User: The target is the N-terminal domain of a Listeria protein annotated as the RsbT co-antagonist RsbRD. Its site is mostly helical, and the binder is a 64-residue minibinder.

Target: MKQIINYLESHIEPLIDYWLSTYYVKSDEYELRKNVDGFLDAQRKETLALFLTAFENIRKGACAVPVFEEIGEDRRDMNTSFKDVYTNYHAVYTAAIEFVDVQIQTGKADFSLEDYSKFILFFRKLELNSGRHLFEGFLKRQDSSY

Starting binder: DEKEKTLEEFVEVLAEIYNVDIKIIEDDIPNGTLEVTPKDKNSKFYGKVSLSKLMEKLEEIILQ

This is the structural model for those sequences.
Amino acid sequence: MKQIINYLESHIEPLIDYWLSTYYVKSDEYELRKNVDGFLDAQRKETLALFLTAFENIRKGACAVPVFEEIGEDRRDMNTSFKDVYTNYHAVYTAAIEFVDVQIQTGKADFSLEDYSKFILFFRKLELNSGRHLFEGFLKRQDSSY
Amino acid sequence: DEKEKTLEEFVEVLAEIYNVDIKIIEDDIPNGTLEVTPKDKNSKFYGKVSLSKLMEKLEEIILQ
Repeated sequence: MKQIINYLESHIEPLIDYWLSTYYVKSDEYELRKNVDGFLDAQRKETLALFLTAFENIRKGACAVPVFEEIGEDRRDMNTSFKDVYTNYHAVYTAAIEFVDVQIQTGKADFSLEDYSKFILFFRKLELNSGRHLFEGFLKRQDSSY
Repeated sequence: DEKEKTLEEFVEVLAEIYNVDIKIIEDDIPNGTLEVTPKDKNSKFYGKVSLSKLMEKLEEIILQ
């Protein structure tokens, strides 16, 4: 599994391009905000930072991305629906899985079926953890009690 | 209520991703009481569970 994470990190720009062209440009968020100056660059940078954080946590053996709680708070403050945010980040994890599959199928990478299967399972568990943190962020109280 | 709406949306997206029917019986935050009905005959998800328990069972299926 660490070999796949190292591969993804060294191919981070093609990975982000894959996610963007395959999933993000088809999302409702993109349609609503595509004409906002600098929006696409900000989304690329956010997704890049998210991948790098996830890879670092995976190298530490952590199946958690706690920063999603902060992301949840921010998206709640932006009045973005929870379903839309979760769907977009589900697509981020799916894009990583599919990108690795394409690299194997085209002969650009050589990973064992066992390593790829472990990678898929770990990424789906990571997605569930991210979703729980995102939900907690959405539920955080915004109005202070004194 | 925005918190109950957030629970509904989380339940809805999980139902779509994992191909189960989920009905909210009680929307008491943060977990609620959920009734899960499998859409396929091979699913082991059924009955009344909290959101926390549902998440635990989804992790178990992924790890198998």

Reply: The site mixes hydrophobic residues, including Phe82, Tyr86, Leu128 and Phe135, with basic ones such as Arg76 and Lys83. Every structure and outcome here is a prediction, with no measured affinity behind it. Three-letter names denote target residues, and binder residues are spelled out.

User: Evaluate serine 43 to lysine with methionine 55 to leucine. The serine sits in a loop without steady target contact, and the methionine, in helix 2, rests on Leu128.

Reply: This candidate probably underperforms the starting design by far. It has no reliable pose, so contacts cannot explain why.

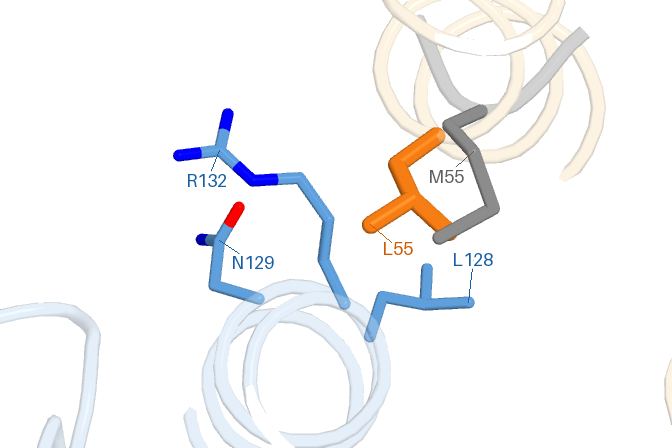
Methionine 55 to leucine near Leu128 and Arg132, with the old side chain gray, the new one orange and the target blue. The close-ups each come from a single predicted structure, whose polar contacts are dashed; a bond that most other predictions lack is treated as absent in the text.

User: Would you expect glutamate 2 to tyrosine and leucine 58 to phenylalanine to help? The glutamate, in helix 1, salt-bridges Arg76, and the leucine, in helix 2, meets Leu128.

Reply: No, predicted engagement seems unaffected, so the start remains the running best. Tyrosine lies against Arg76 and hydrogen-bonds to the Arg141 backbone, perhaps offsetting the lost salt bridge. Phenylalanine only grazes Leu128.

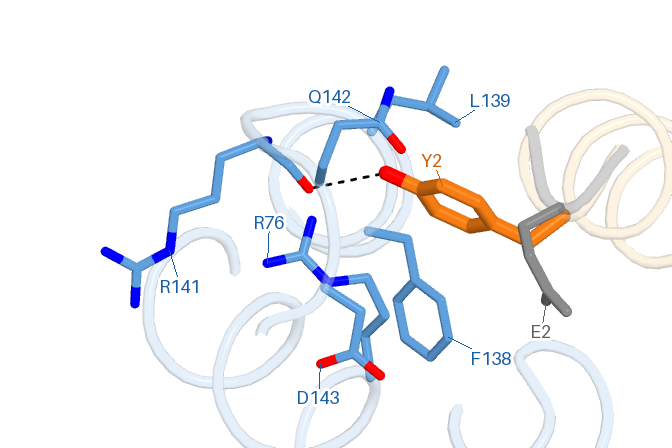
Glutamate 2 to tyrosine near Arg76 and Arg141.

User: Do glutamate 9 to arginine, glutamate 16 to isoleucine, glutamate 59 to aspartate and leucine 63 to tyrosine cost us anything? In helix 1, glutamate 9 hydrogen-bonds to the Phe82 and Lys83 backbone, and glutamate 16 salt-bridges Lys83. In helix 2, positions 59 and 63 touch Leu128 and Lys125, respectively.

Reply: Yes, much predicted binding is lost, and no dependable pose emerges. Removing acids around Lys83 may contribute, especially since arginine cannot accept backbone hydrogen bonds as glutamate can.

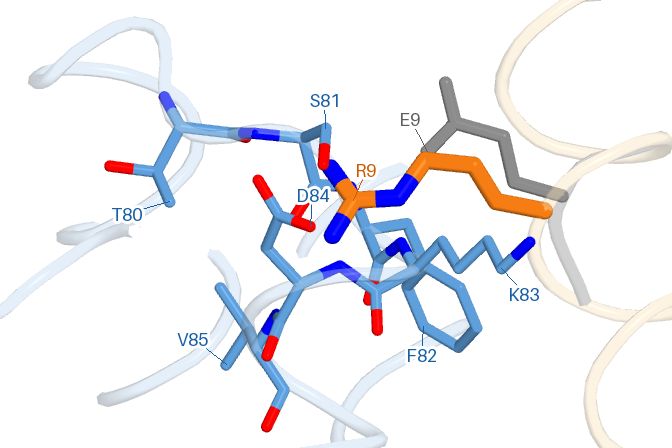
Glutamate 9 to arginine near Phe82 and Lys83.

User: Suppose we introduce glutamate 2 to alanine, glutamate 12 to tyrosine and methionine 55 to valine. The helix 1 glutamates pair with Arg76 and Lys83, and the methionine contacts Leu128.

Reply: Binding would probably weaken sharply, with the pose left uncertain. Lost charge pairing and valine's shorter reach are both plausible causes.

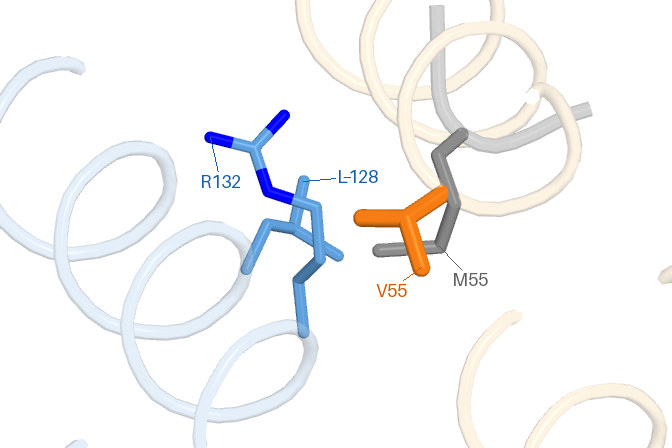
Methionine 55 to valine near Leu128 and Arg132.

User: Does affinity rise or fall with phenylalanine 10 to asparagine, glutamate 12 to aspartate, leucine 51 to methionine and leucine 63 to tyrosine? The helix 1 phenylalanine nestles among Phe82, Tyr86, Gly131 and Phe135. The others touch Lys83, Phe135 and Lys125, in that order.

Reply: Predicted affinity falls steeply, and no convincing pose remains. A small, polar asparagine probably cannot fill that aromatic hollow, though its effect is not isolated.

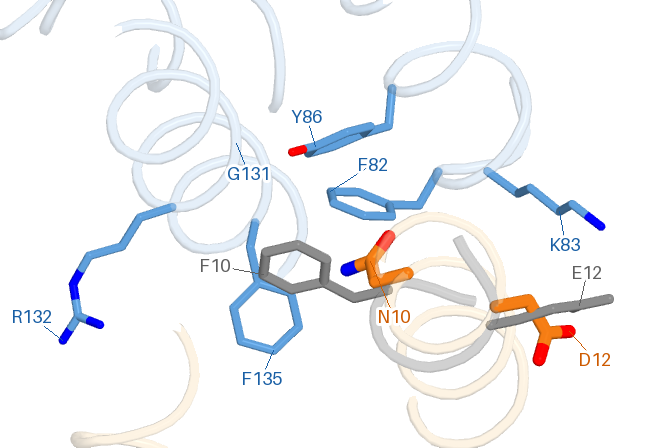
Phenylalanine 10 to asparagine and glutamate 12 to aspartate near Phe82, Lys83, Tyr86 and Phe135.

User: Keep, cut or indifferent: leucine 14 to glutamine, tyrosine 18 to phenylalanine, serine 52 to tryptophan and isoleucine 62 to aspartate? In helix 1, the leucine brushes Tyr86 and Leu128, and the tyrosine meets Leu128. In helix 2, the serine skims Arg132, and the isoleucine contacts Leu121, Arg124 and Leu128.

Reply: Cut; modelled binding is far worse, with no trustworthy pose. Placing aspartate's charge against leucines could be part of the cost.

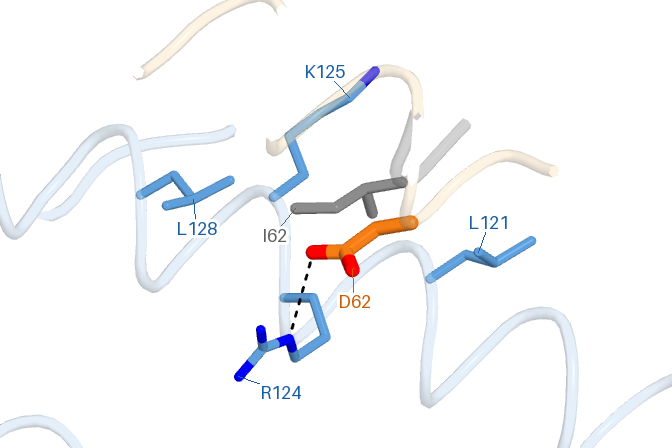
Isoleucine 62 to aspartate near Leu121, Arg124 and Leu128.

User: Evaluate leucine 7 to aspartate, valine 13 to glutamate and tyrosine 18 to valine. These helix 1 residues lie against Phe135, Tyr86 and Leu128, respectively.

Reply: The candidate probably falls far short of the running best. Its placement is unresolved, but acids on the helix's hydrophobic face would likely be costly to bury.

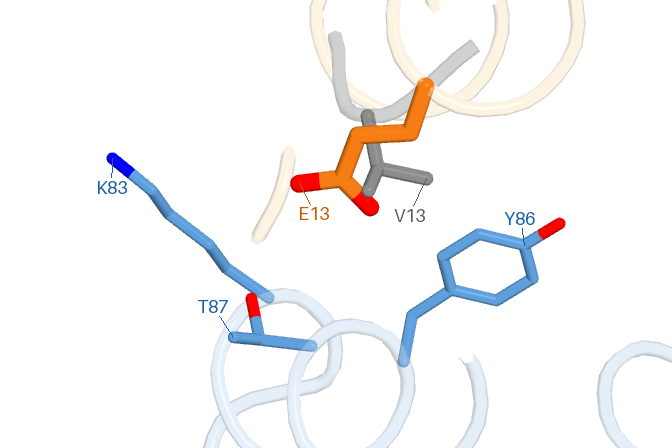
Valine 13 to glutamate near Lys83 and Tyr86.

User: Would glutamate 9 to serine and leucine 58 to methionine help? The glutamate grips the Phe82 and Lys83 backbone, and the leucine touches Leu128.

Reply: No, they should hinder engagement, and the pose becomes doubtful. Serine may be too short to reach that backbone, although methionine could share the blame.

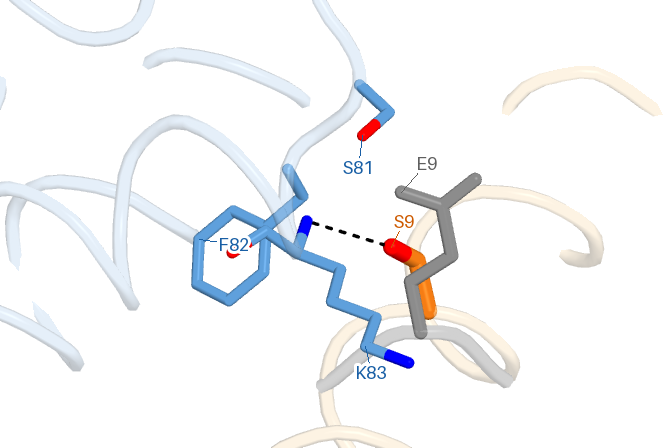
Glutamate 9 to serine near Phe82 and Lys83.

User: Is there a cost to asparagine 42 to serine, tyrosine 46 to phenylalanine, methionine 55 to leucine and glutamate 59 to proline? The first two are loop residues without steady target contact, and the others both touch Leu128.

Reply: No, predicted binding gains greatly, and this becomes the running best. Leucine 55 meets Arg132, while proline 59 settles against Arg124, Lys125 and Leu128. Lysine 3 gains a salt bridge to Asp143, and isoleucine 62 leaves Leu121 and Leu128. Proline may reseat helix 2, but no substitution can take sole credit.

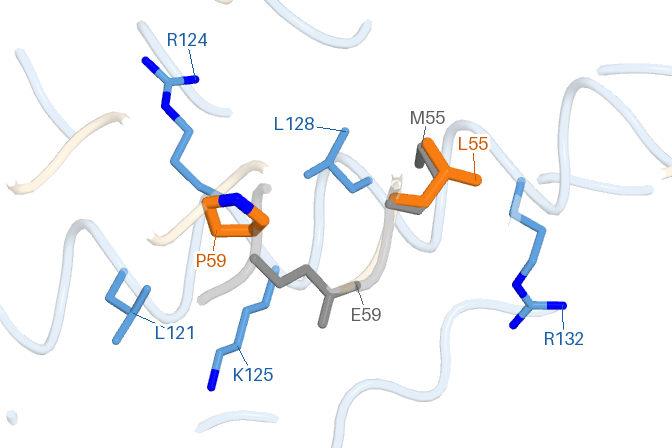
Glutamate 59 to proline and methionine 55 to leucine near Lys125, Leu128 and Arg132.

User: Suppose we add valine 20 to leucine, glycine 32 to proline and serine 50 to proline. They sit in strand 1, a loop and strand 3, none steadily touching the target.

Reply: Binding would likely improve, making this the running best. The new residues also stay off the interface, but binder glutamate 60 now salt-bridges Lys125. The prolines might stiffen the fold.

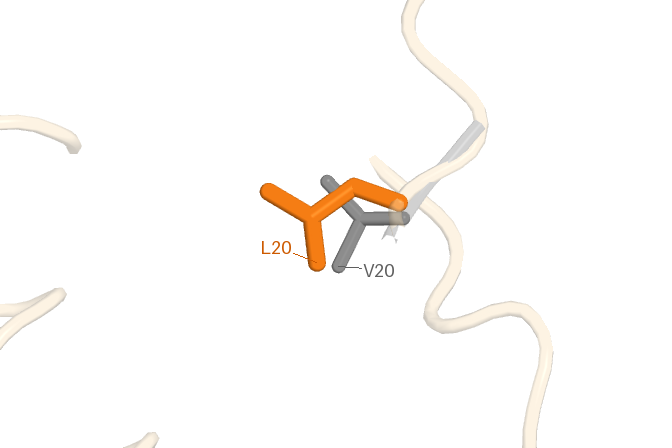
Valine 20 to leucine, with no target residue close enough to draw.

User: Tell me whether glutamate 4 to leucine, in helix 1, with serine 43 to lysine, in a loop, gains or loses affinity. Neither position has a steady target contact.

Reply: It gains predicted affinity and becomes the running best. Neither new residue engages the target, so contacts do not explain it. This design holds both lysine 43 and leucine 55, the pair that fared badly at first, so their surroundings seem to matter.

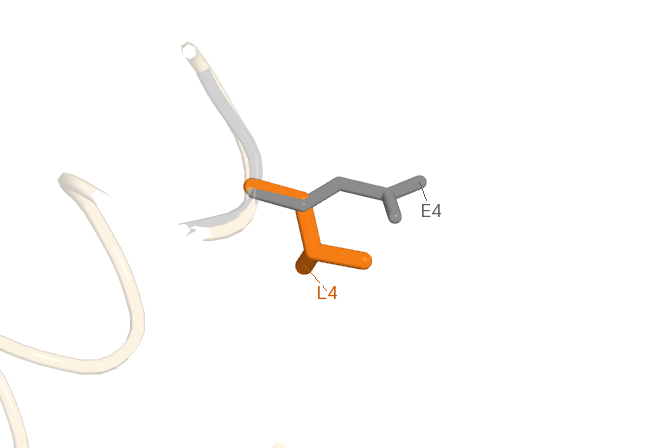
Glutamate 4 to leucine, with no target residue in drawing range.

User: What is your call on glutamate 9 to lysine, leucine 14 to tyrosine, glutamate 16 to aspartate and leucine 58 to methionine? Both glutamates engage Lys83. Leucine 14 grazes Tyr86 and Leu128, and leucine 58 rests on Leu128.

Reply: Cut; predicted binding worsens greatly, without a credible pose. Lysine 9 would forfeit the backbone hydrogen bonding and might repel Lys83.

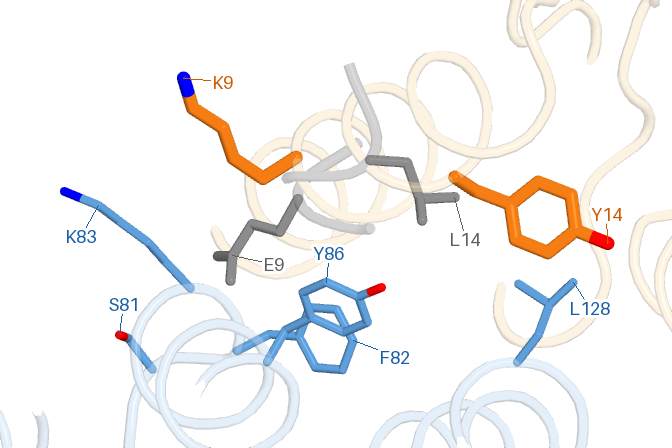
Glutamate 9 to lysine and leucine 14 to tyrosine near Lys83, Tyr86 and Leu128.

User: Evaluate leucine 14 to glycine, glutamate 16 to threonine, isoleucine 17 to asparagine and tyrosine 18 to asparagine. Along helix 1, the leucine brushes Tyr86, the glutamate pairs with Lys83, and the isoleucine contacts Tyr86 and His90. The tyrosine touches Leu128 and now hydrogen-bonds to Glu127.

Reply: It probably trails the running best badly, and no firm pose appears. The substitutions strip away hydrophobic surface, and glycine may loosen the helix.

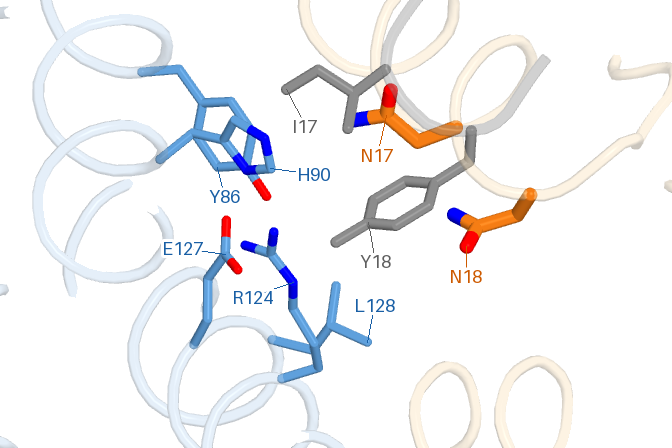
Tyrosine 18 to asparagine and isoleucine 17 to asparagine near Tyr86, His90, Glu127 and Leu128.

User: Would you expect help from glutamate 2 to isoleucine, threonine 6 to isoleucine, phenylalanine 10 to tyrosine and proline 59 to phenylalanine? The glutamate pairs with Arg76. The helix 1 threonine touches Phe82, Phe135 and Phe138 and hydrogen-bonds to Gln142. The phenylalanine fills the aromatic hollow, and the proline meets Arg124, Lys125 and Leu128.

Reply: No, they should hinder engagement severely. Both isoleucines reach Tyr146, and tyrosine 10 hydrogen-bonds to the Arg132 backbone. However, the polar links to Arg76, Gln142 and Glu127 vanish, and position 59 loses Arg124. The added packing apparently cannot compensate.

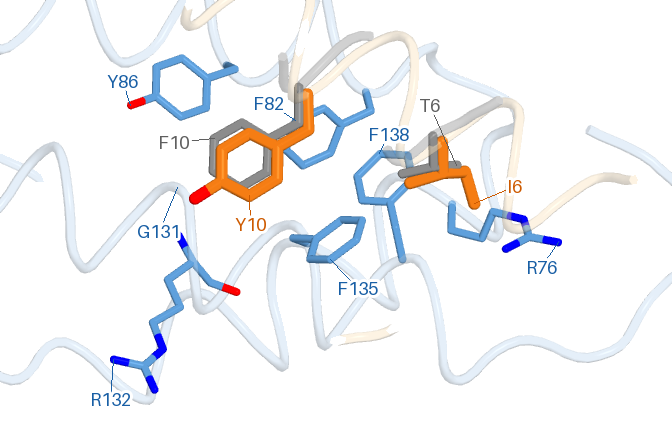
Phenylalanine 10 to tyrosine and threonine 6 to isoleucine near Phe82, Arg132 and Phe135.

User: Do lysine 3 to serine and tyrosine 18 to valine cost anything? The helix 1 lysine lies along Leu139 and Gln142, and the tyrosine engages Glu127 and Leu128.

Reply: Yes, a great deal of predicted binding goes. Serine only skims its neighbours, and valine has no steady contact. Shorter side chains probably loosen both ends of helix 1.

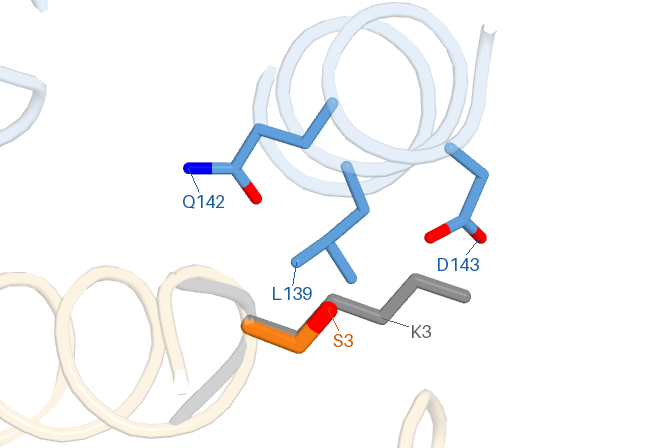
Lysine 3 to serine near Leu139 and Gln142.

User: Suppose we make threonine 6 to arginine, phenylalanine 10 to glutamine and leucine 51 to glutamine. All currently touch Phe135, the leucine from helix 2.

Reply: Binding would probably weaken drastically. The pose shifts: arginine 6 approaches the like-charged Arg76, glutamine 10 leaves Tyr86, and glutamine 51 disengages. Glutamate 2 loses its salt bridge. Polar side chains this long seem ill suited to the aromatic patch.

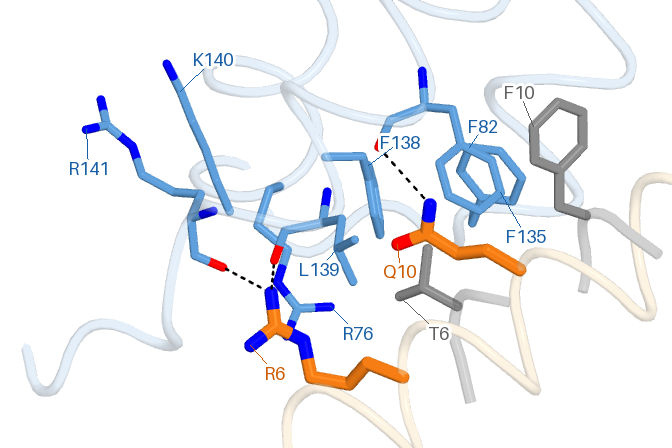
Threonine 6 to arginine and phenylalanine 10 to glutamine near Arg76, Phe82 and Phe135.

User: Does affinity rise or fall with glutamate 2 to arginine, lysine 3 to arginine, glutamate 12 to isoleucine and leucine 58 to phenylalanine? The glutamates pair with Arg76 and Lys83, the lysine touches Leu139 and Gln142, and the leucine meets Leu128.

Reply: Predicted affinity falls. Arginine 2 makes no steady contact, arginine 3 keeps only Leu139, and isoleucine touches Lys83 without pairing charges. Phenylalanine retains Leu128, so the uncompensated loss of salt bridges is a likelier cause.

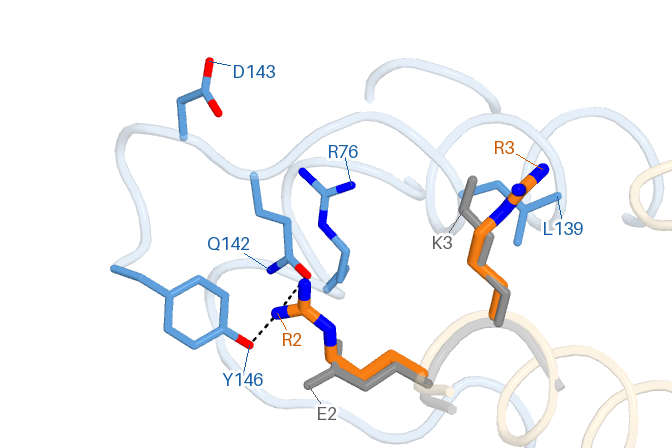
Glutamate 2 to arginine and lysine 3 to arginine near Arg76, Leu139 and Gln142.

User: Give me a call on leucine 7 to alanine, leucine 58 to glutamate and leucine 63 to isoleucine. Leucine 7 touches Phe135, leucine 58 touches Leu128, and leucine 63 now contacts Ile120 and Leu121.

Reply: Cut; computed binding worsens. Alanine still reaches Phe135, and isoleucine trades Ile120 for Arg124, Lys125 and Leu128. Glutamate 58 loses contact, perhaps because charge suits Leu128 poorly.

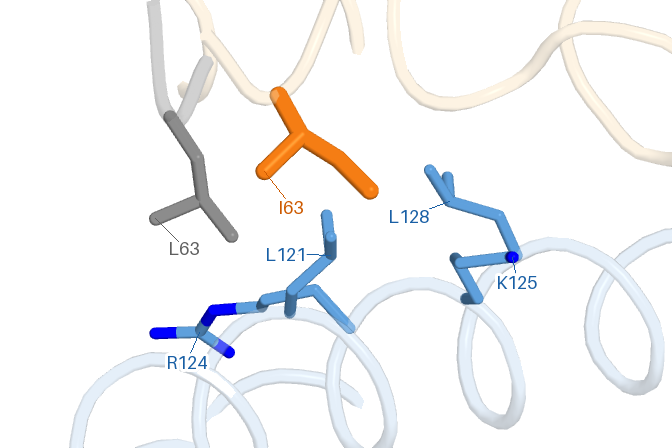
Leucine 63 to isoleucine near Leu121, Arg124, Lys125 and Leu128.

User: Evaluate glutamate 9 to lysine, glutamate 16 to arginine, tyrosine 18 to alanine and isoleucine 29 to alanine. The glutamates engage Lys83, the tyrosine meets Glu127 and Leu128, and the isoleucine reaches Leu139 from a loop.

Reply: It probably underperforms the running best by a wide margin, with no secure pose. Positive charges would face Lys83, while the alanines likely give up packing.

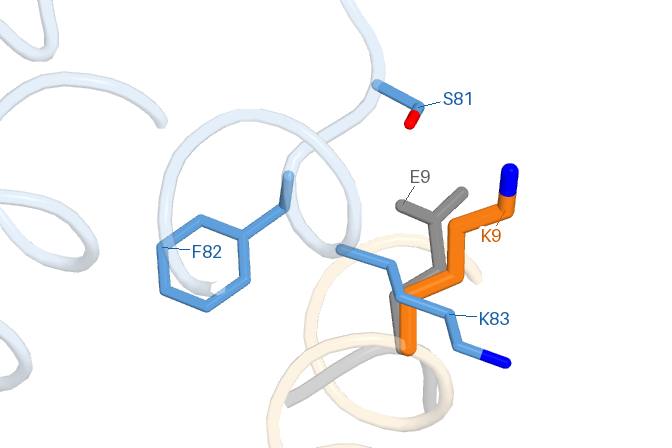
Glutamate 9 to lysine near Phe82 and Lys83.

User: Which design comes out best, and what does this target want?

Reply: The best is the candidate that adds leucine 4 and lysine 43. It also carries leucine 20, proline 32, serine 42, phenylalanine 46, proline 50, leucine 55 and proline 59. It is predicted to bind far better than the start, with a confidently modelled interface.

Final binder: DEKLKTLEEFVEVLAEIYNLDIKIIEDDIPNPTLEVTPKDKSKKFFGKVPLSKLLEKLPEIILQ

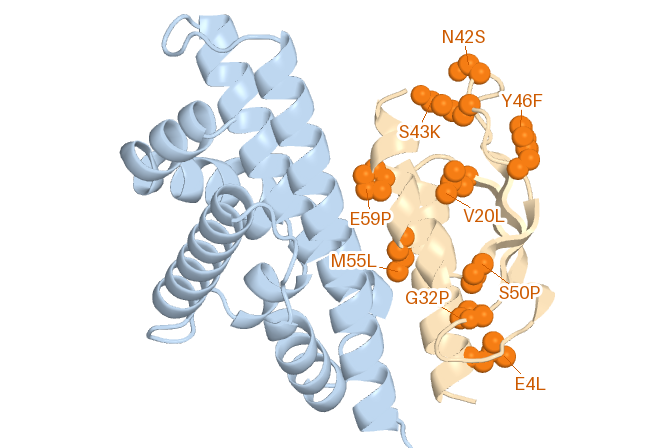
The final complex, with the target pale blue, the binder pale orange and side chains that differ from the start as orange spheres.

The predictions favor a largely hydrophobic helix 1 face: threonine 6, leucine 7, phenylalanine 10, valine 13 and isoleucine 17 against the aromatic patch around Phe82, Tyr86 and Phe135. They favor polar anchors around it, with glutamate 2 at Arg76, glutamates 9, 12 and 16 at Lys83, and tyrosine 18 at Glu127. Long lysine 3 lies along Leu139 and Gln142.

On helix 2, they favor leucines at 51, 55, 58 and 63, proline 59 against Leu128, and glutamate 60 beside Lys125. Positions away from the interface also seem to matter. Since substitutions always come in groups, these individual preferences remain inferences. The predictions argue against positive charges facing Arg76 or Lys83, new polar or charged residues on the hydrophobic face, and shortening the anchors at either end of helix 1.